Reshaping a minibinder against a DinB family protein

The binder covers a mixed surface of helices and loops on a DinB family protein from an Anaerolineales bacterium. A tryptophan, a methionine and an isoleucine offer hydrophobic contact, a nearby loop presents a threonine and an aspartate, and arginines and histidines make up much of the rest. All structures and outcomes described here come from computational prediction of the interface, not from measurement.

Target sequence: MSTPLVEIRQALMVSQAEFLALLARFQPETLHQQIDNEPWTPAVILLHMCEAREHYTADVGRLLASDFKARVGRATDDPQRMTEIAAAATGVATAEQIEGRLRDSFARMMRVLDGVQEADLDRPVTLARPGFEDLRLAGFIGRFLVGHHQMHVNQLTALTD

Starting binder, 73 residues: MKKFKHAHVLIKRKNPKIDYDLLKSLHEEFSSLEDEGKEPSLESQYKLFALKRKAENDKEVLDALYEIESFLV

This is the structural model for those sequences.
């Protein structure tokens, strides 16, 4: 399946607007509290989303820079991933810091995506973890950026209802 | 992305280091949560990581664990 670059960019823009609107709905004291049955606080969800966005954005950049020869992705137990989740759980990040990271990571992601051509979307991607045989760039962006954003929007939305 | 599909079904329970009931329950949890668009708890993710370490030299178990990991982004 191939998703046009316009649709990818639009989906990411929509998710970004949703993250910013959702962040604005949490009071400072609830931002770091567990709500309902969700083990992740709103702050951890948002900061993990930012960290994952930064990671997979860098992966796209490495694919472009290496003519798609770089191996990208990460194991789910990647030390940086787990360290960032633990740091987010310390409860010290302010709403302003989270908003800043949302905006900065988004701007970098969109800048890297400016380097992607429609023809690139069909190029093969080799992941650093097993289980993603026959992955193309469209599928990589679709799962690890677009889909990942939407999952965390849904996760966070459930905490505002 | 079907490389390890059904590995959890084909696995033979011959490794005494592996909690196969835990492996099965993690598969059920992770696949169900992916269908719902949700992410597994950190506790469940750490359980997966611990099984991966215990299985470091066991290809059959690792293939089943990679299947579970494939539900997680």
């Amino acid at each position: 399946m191939s998703t046009p670059l316009v649709e990818i960019r639009q989906a990411l823009m929509v998710s970004q607007a949703e993250f910013l609107a959702l962040l604005a709905r949490f009071q400072p004291e609830t931002l770091h509290q567990q709500i309902d049955n969700e083990p992740w606080t709103p702050a951890v969800i948002l900061l993990h989303m930012c960290e994952a966005r930064e990671h997979y954005t860098a992966d796209v950049g490495r694919l472009l820079a290496s003519d798609f020869k770089a191996r990208v992705g990460r194991a789910t137990d990647d030390p940086q991933r787990m360290t960032e989740i633990a740091a987010a759980a310390t409860g010290v990040a302010t709403a302003e810091q989270i908003e800043g990271r949302l905006r900065d990571s988004f701007a970098r992601m969109m800048r890297v995506l400016d380097g992607v051509q429609e023809a690139d979307l069909d190029r093969p991607v080799t992941l650093a973890r097993p289980g993603f045989e026959d992955l193309r760039l469209a599928g990589f962006i679709g799962r690890f950026l677009v889909g990942h954003h939407q999952m965390h929007v849904n996760q966070l939305t459930a905490l505002t209802d | 992305m079907k490389k390890f599909k059904h590995a959890h079904v084909l696995i033979k329970r011959k490794n005494p280091k592996i909690d196969y009931d835990l492996l099965k329950s993690l598969h059920e949890e992770f696949s169900s949560l992916e269908d719902e668009g949700k992410e597994p708890s950190l506790e469940s993710q750490y359980k997966l990581f611990a099984l991966k370490r215990k299985a470091e030299n066991d290809k059959e178990v690792l293939d089943a664990l990679y299947e579970i990991e494939s539900f997680l982004v």

At the start, the binder's second helix lies against target Trp40, Thr76, Asp77, Met82 and Ile85. Its third helix and tail reach target Thr76, Arg143 and His148, while its N-terminus rests on the target loop from Pro130 to Glu133. Each trial changes binder residues in the best design so far, called the incumbent, and is compared with that design.

The first trial, Pro40Asn/Glu69Met, is disfavored by the calculation. Binder Pro40 only grazes target Trp40, but Glu69, on the binder's third helix, hydrogen bonds to the side chain and backbone of target Thr76. Methionine is poorly suited to such bonds, which may explain the loss. The variant cannot be placed reliably on the target, so its own contacts are unknown.

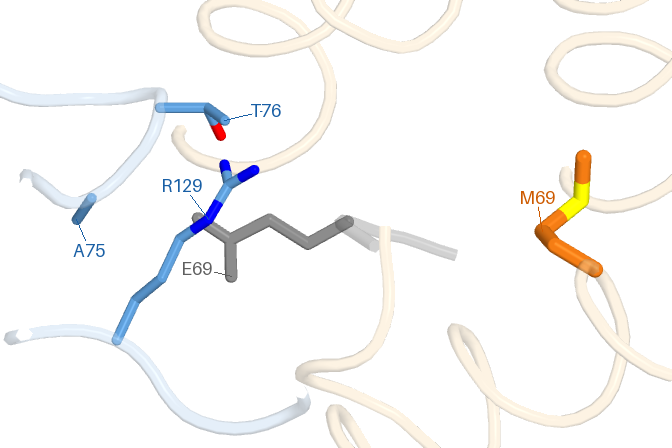
Glu69Met is overlaid on the earlier pose, with the old side chain in gray, the new one in orange, and target Ala75, Thr76 and Arg129 in blue. The close-ups each come from a single predicted structure, whose polar contacts are dashed; some don't hold up in repeat predictions, and the text doesn't count them.

With Leu42Tyr/Glu69His, the modelled interface deteriorates and the pose is again uncertain. Leu42, on the binder's second helix, nestles against target Trp40 and Ile85. Tyrosine may be too bulky there, or histidine may fail to reproduce the glutamate's bonds to target Thr76.

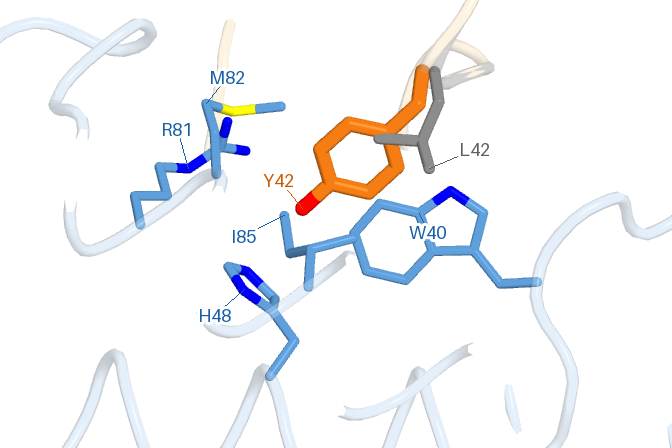
Leu42Tyr is overlaid on the earlier pose near target Trp40, Met82 and Ile85.

Ser41Tyr/Phe49His is favored by the calculation. Binder Phe49, on the second helix, lies against target Thr76, Asp77 and Met82. Histidine keeps those contacts and adds hydrogen bonds to the threonine's side chain and backbone, so a polar ring seems to suit this partly polar spot. Binder Tyr41 touches target Pro39 as the serine did, and binder Lys3 gains a backbone hydrogen bond to target Gly131. Neither change is tested alone, and both pass into the new incumbent.

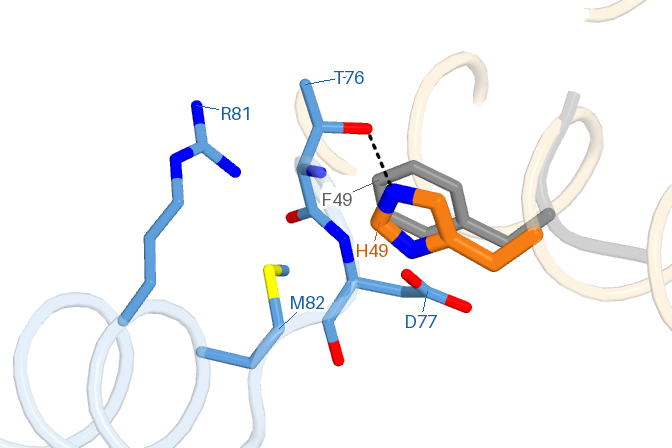
Phe49His is shown with target Thr76, Asp77, Arg81 and Met82.

Lys38Arg/Leu42Tyr is strongly disfavored. Binder Lys38, in the loop before the second helix, only brushes target Asn37, Glu38 and Met151, while binder Leu42 rests on target Ile85. No dependable pose emerges, but a second loss with this tyrosine casts suspicion on the larger ring.

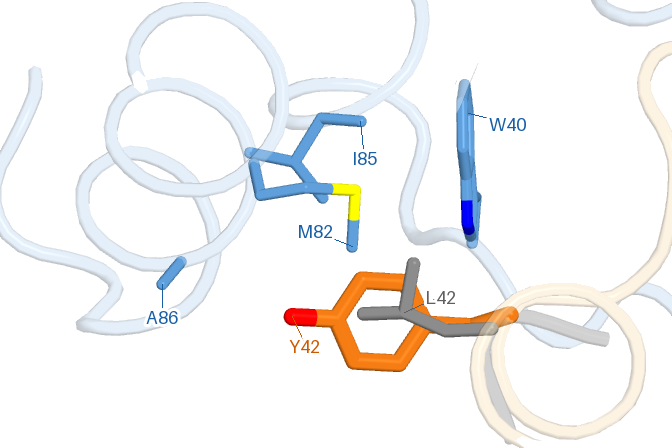
Leu42Tyr appears beside target Trp40, Met82, Ile85 and Ala86.

The modelled interface deteriorates with Lys2Ser/Glu39Lys. Binder Glu39 lies against target Trp40 and His152; the lysine leaves the tryptophan, touches target Met151 and hydrogen bonds to target His148 and His152. Meanwhile binder Ser2 gives up the contact that Lys2 makes with target Phe132, and binder Lys3 loses its hold on target Gly131 and Phe132. The new hydrogen bonds apparently do not repay these losses.

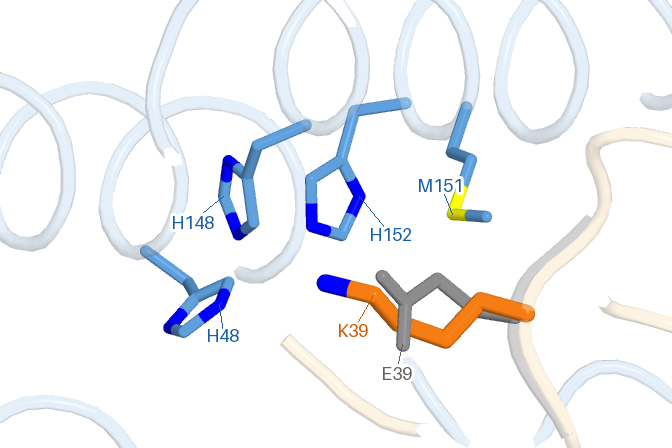
Glu39Lys is shown with target His48, His148, Met151 and His152, with the old binder overlaid on the new pose.

Glu34Phe/Leu42Tyr is disfavored by the calculation. Glu34, on the binder's first helix, forms a salt bridge with target Arg143, which phenylalanine can only lean against. Binder Tyr42 reaches target Trp40 and Met82 as well as Ile85, yet the binder's N-terminus loses backbone hydrogen bonds to target Gly131 and Glu133. Wider contact at one position need not mean a better interface overall.

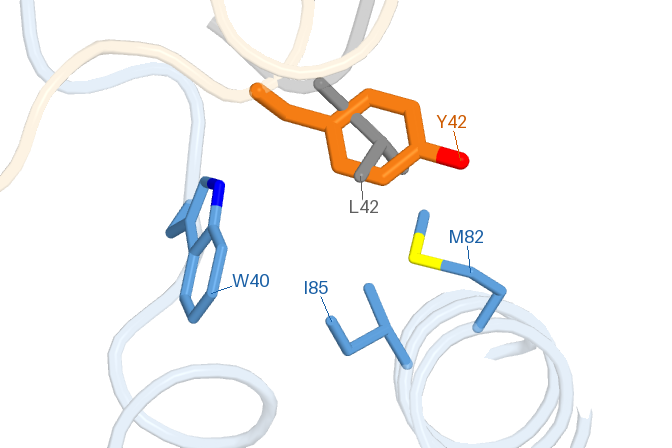
Leu42Tyr is drawn with target Trp40, Met82 and Ile85.

With Met1Ile/Ser70Phe, the modelled interface deteriorates sharply. In the incumbent, the backbone of binder Met1 bonds to that of target Glu133, while binder Ser70 touches target Phe132 and bonds through its backbone to target Arg143. A phenyl ring might crowd that close approach, although the variant's placement is too doubtful to tell.

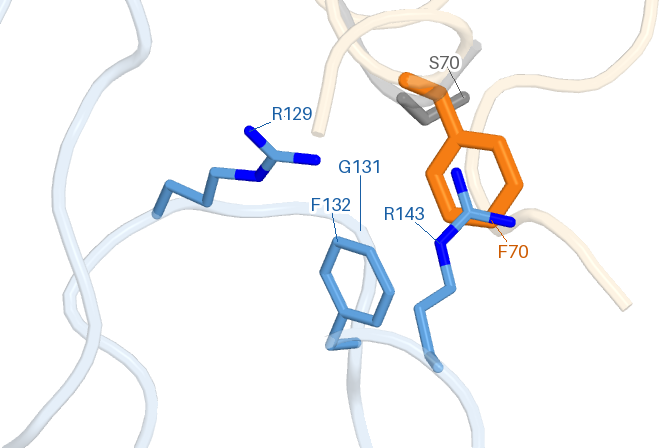
Ser70Phe is shown among target Arg129, Gly131, Phe132 and Arg143.

The calculation strongly disfavors Glu39Leu/Leu42Arg and finds no reliable pose. The replaced residues contact target Trp40, His152 and Ile85. Arginine would bring a charge to the hydrophobic isoleucine, a plausible cost that cannot be separated from the effect of the new leucine.

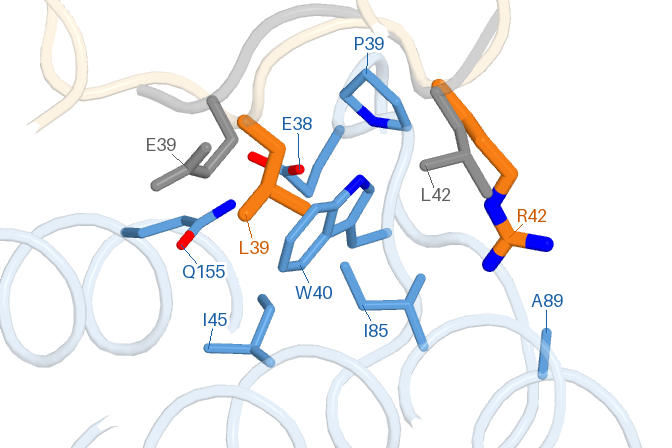
Glu39Leu/Leu42Arg is overlaid on the earlier pose near target Pro39, Trp40, Ile85 and Gln155.

Met1Ala/Gly37Ser is strongly disfavored, leaving the binder's position unresolved. Binder Met1 bonds to target Glu133 through backbone atoms that alanine also has, and binder Gly37 hardly reaches target Met151 and Gln155. These contacts do not explain the result, though the loop may need glycine's flexibility.

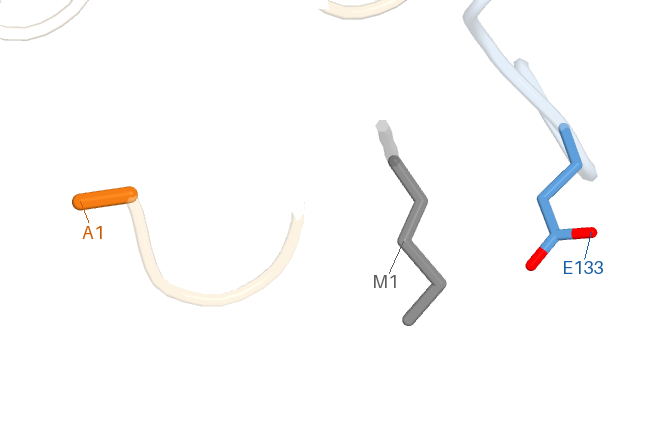
Met1Ala is overlaid on the earlier pose beside target Glu133.

Lys38Gln/Glu69Leu makes the modelled interface deteriorate greatly, with no trustworthy pose. Binder Lys38 is peripheral, whereas binder Glu69 contacts target Thr76 and Arg129. Leucine removes a negative charge close to target Asp77, but any relief is probably outweighed by its side chain's inability to hydrogen bond.

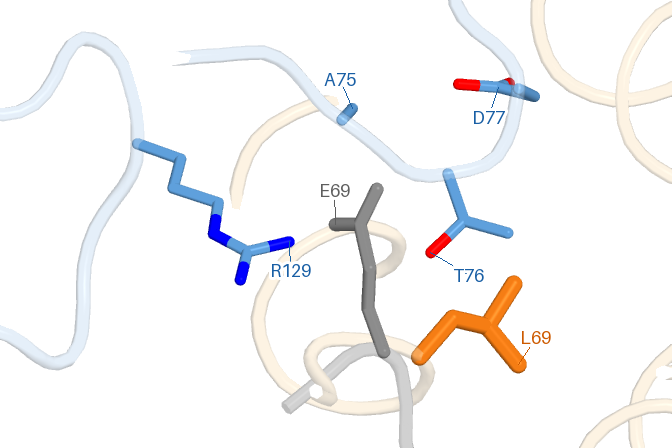
Glu69Leu appears with target Ala75, Thr76, Asp77 and Arg129.

Glu34Asp/Glu69Gln is strongly disfavored by the calculation. Both changes are conservative, yet the binder no longer settles clearly on the target. The shorter aspartate may miss the salt bridge to target Arg143, and neutral glutamine may accept hydrogen bonds from target Thr76 less well than a carboxylate.

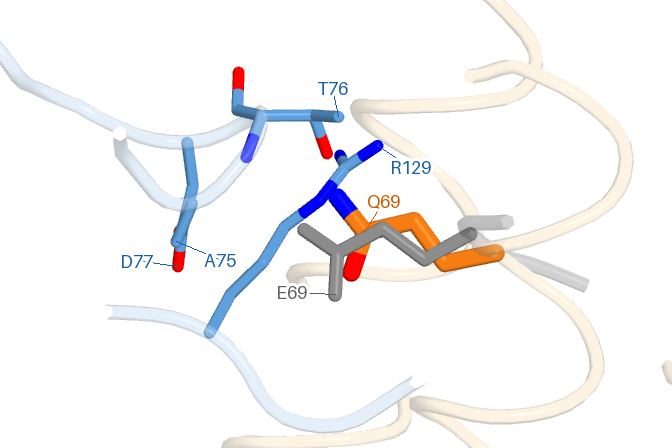
Glu69Gln is overlaid on the earlier pose near target Thr76, Asp77 and Arg129.

With Glu39Gln/Val73Tyr, the modelled interface improves. Binder Gln39 stays against target Trp40 and trades target His152 for Met151, and both it and binder Pro40 now make backbone hydrogen bonds to the tryptophan. At the binder's C-terminus, Tyr73 keeps the valine's contacts with target Arg143 and His148 and exchanges target Phe144 for Met151. Its backbone bonding moves from target Tyr56 to His48 and Arg81, suggesting that the larger ring reseats the tail. The N-terminus loses backbone bonds, but binder Lys3 gains a salt bridge to target Glu133. The pair is carried forward in the new incumbent.

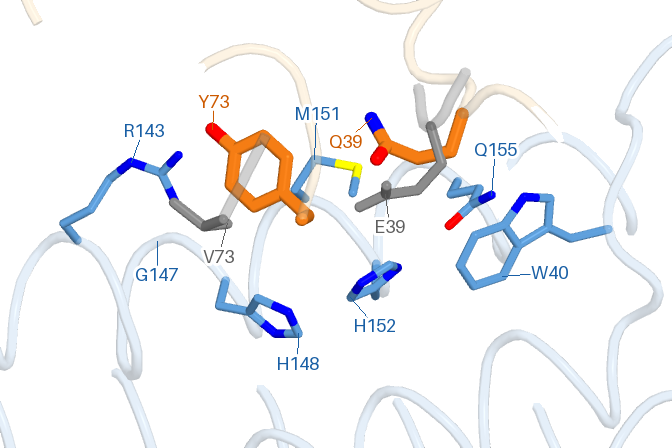
Glu39Gln/Val73Tyr is shown with target Trp40, Arg143, His148, Met151 and His152.

The calculation strongly disfavors Lys52Arg/Glu69Ser. In the incumbent, binder Lys52 forms a salt bridge with target Asp77, and binder Glu69 now forms another with target Arg129. Arginine preserves the positive charge, whereas serine lacks the glutamate's charge and reach. Serine is thus the likelier cause, though there is no firm pose to confirm it.

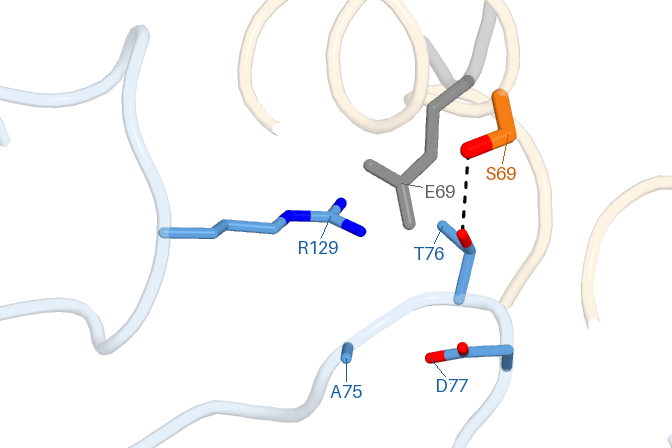
Glu69Ser is drawn beside target Ala75, Thr76, Asp77 and Arg129.

The modelled interface deteriorates steeply with His49Asn/Leu72Ile, and the pose becomes unreliable. Both original residues rest on target Thr76. Asparagine can hydrogen bond but may not cover target Asp77 and Met82 as a ring does, and isoleucine's branch near the backbone may fit the tail less well.

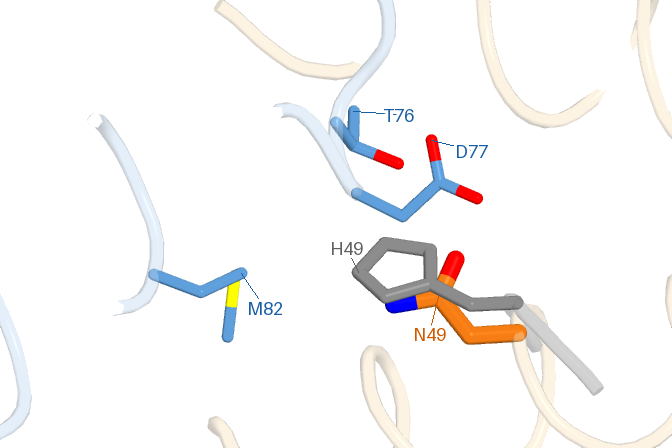
His49Asn is shown with target Thr76, Asp77 and Met82.

Lys3Asp/Glu69Ala is strongly disfavored. Aspartate reverses the charge that pairs with target Glu133, and alanine removes the group that engages target Thr76 and Arg129. Either could account for the lack of a clear binding position.

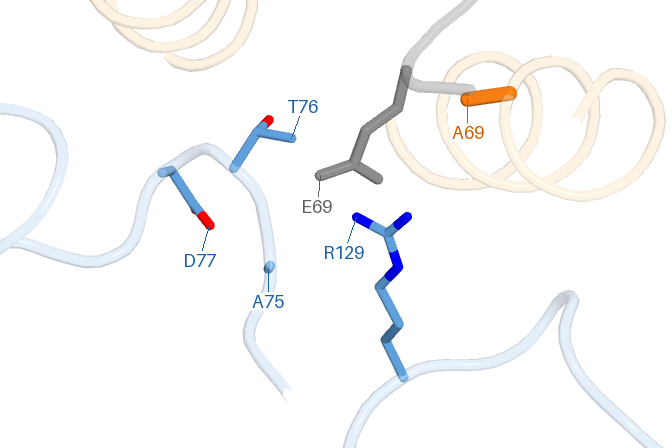
Glu69Ala is overlaid on the earlier pose beside target Thr76, Asp77 and Arg129.

With Phe4Ala/Glu36Phe, the modelled interface deteriorates greatly. Binder Phe4 covers target Pro130 and Gly131, while binder Glu36 only skims target Asn37. Aromatic rings often stack well on proline, so losing this one may matter, but the variant's contacts cannot be read with confidence.

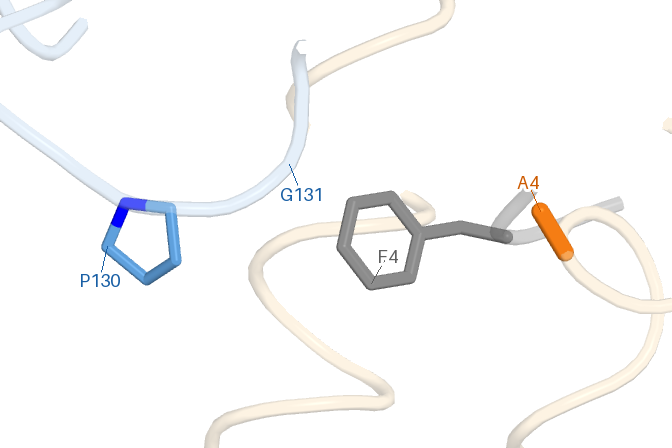
Phe4Ala appears next to target Pro130 and Gly131.

Glu34Phe/Tyr41Phe is strongly favored by the calculation. Binder Tyr41 touches only target Pro39, whereas Phe41 settles among target Trp40, Val44, Ile85 and Ala89. Shedding the hydroxyl plausibly lets the ring enter this hydrophobic pocket without burying a polar group. Binder position 34 now has no steady target contact before or after the change, so, unlike in the earlier Glu34Phe trial, no salt bridge is sacrificed. The contacts point toward Phe41 without isolating its effect, and both changes join the incumbent.

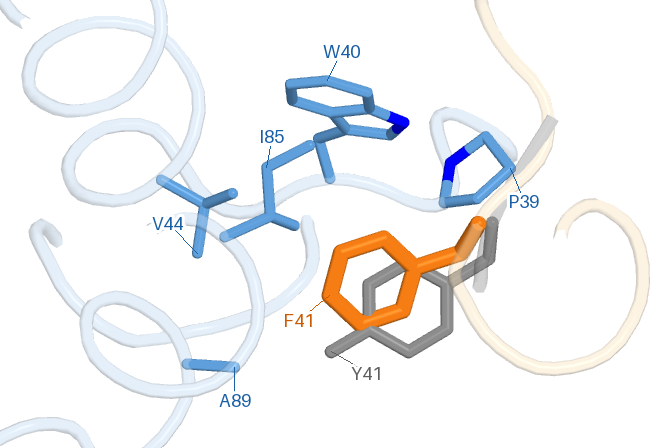
Tyr41Phe is shown with target Pro39, Trp40, Val44, Ile85 and Ala89.

Leu42Tyr/Tyr73Val is strongly disfavored and yields no dependable pose. Binder Leu42 lies on target Ile85 and Ala86, and binder Tyr73 on target Arg143, His148 and Met151. Restoring valine may undo the tail's fit, but every variant with tyrosine at binder position 42 has lost, so the reversion alone cannot be blamed.

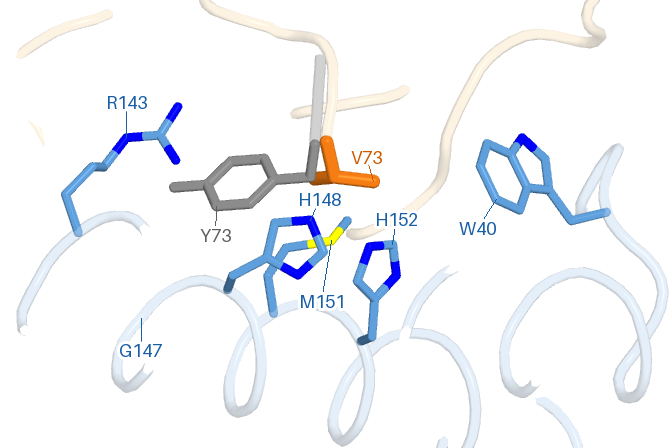
Tyr73Val is overlaid on the earlier pose near target Trp40, Arg143, His148 and Met151.

The incumbent at the end, and the best design overall, differs from the start by Glu34Phe/Glu39Gln/Ser41Phe/Phe49His/Val73Tyr. The calculation strongly favors it over the starting binder and predicts its interface with confidence.

Final binder: MKKFKHAHVLIKRKNPKIDYDLLKSLHEEFSSLFDEGKQPFLESQYKLHALKRKAENDKEVLDALYEIESFLY

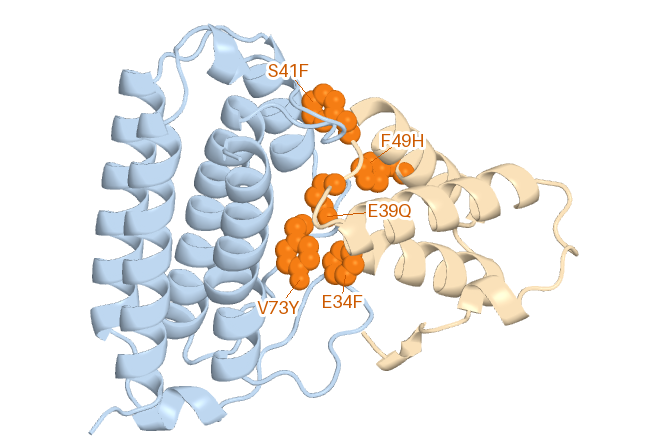
The final complex is shown with the target in pale blue, the binder in pale orange, and side chains that differ from the start as orange spheres.

On the hydrophobic part of this target, the predictions favor phenylalanine at binder position 41, against target Trp40, Val44, Ile85 and Ala89, with leucine beside it at 42. Around target Thr76 and Asp77 they favor polar partners from the binder: a hydrogen-bonding histidine ring at 49, the retained lysine at 52 and glutamate at 69. Neutral glutamine at binder position 39 and tyrosine at 73 together suit target Trp40, His148 and Met151, while binder Lys3 and Phe4 supply a positive charge and a ring for the target loop from Pro130 to Glu133.

The predictions argue against tyrosine or arginine at binder position 42, and against replacing binder Glu69, despite its nearness to a like charge. They also suggest caution about an acid at binder position 3, smaller side chains at 4 and 49, and bulk at 70. Because every trial pairs two changes, each of these preferences remains an inference about a single position.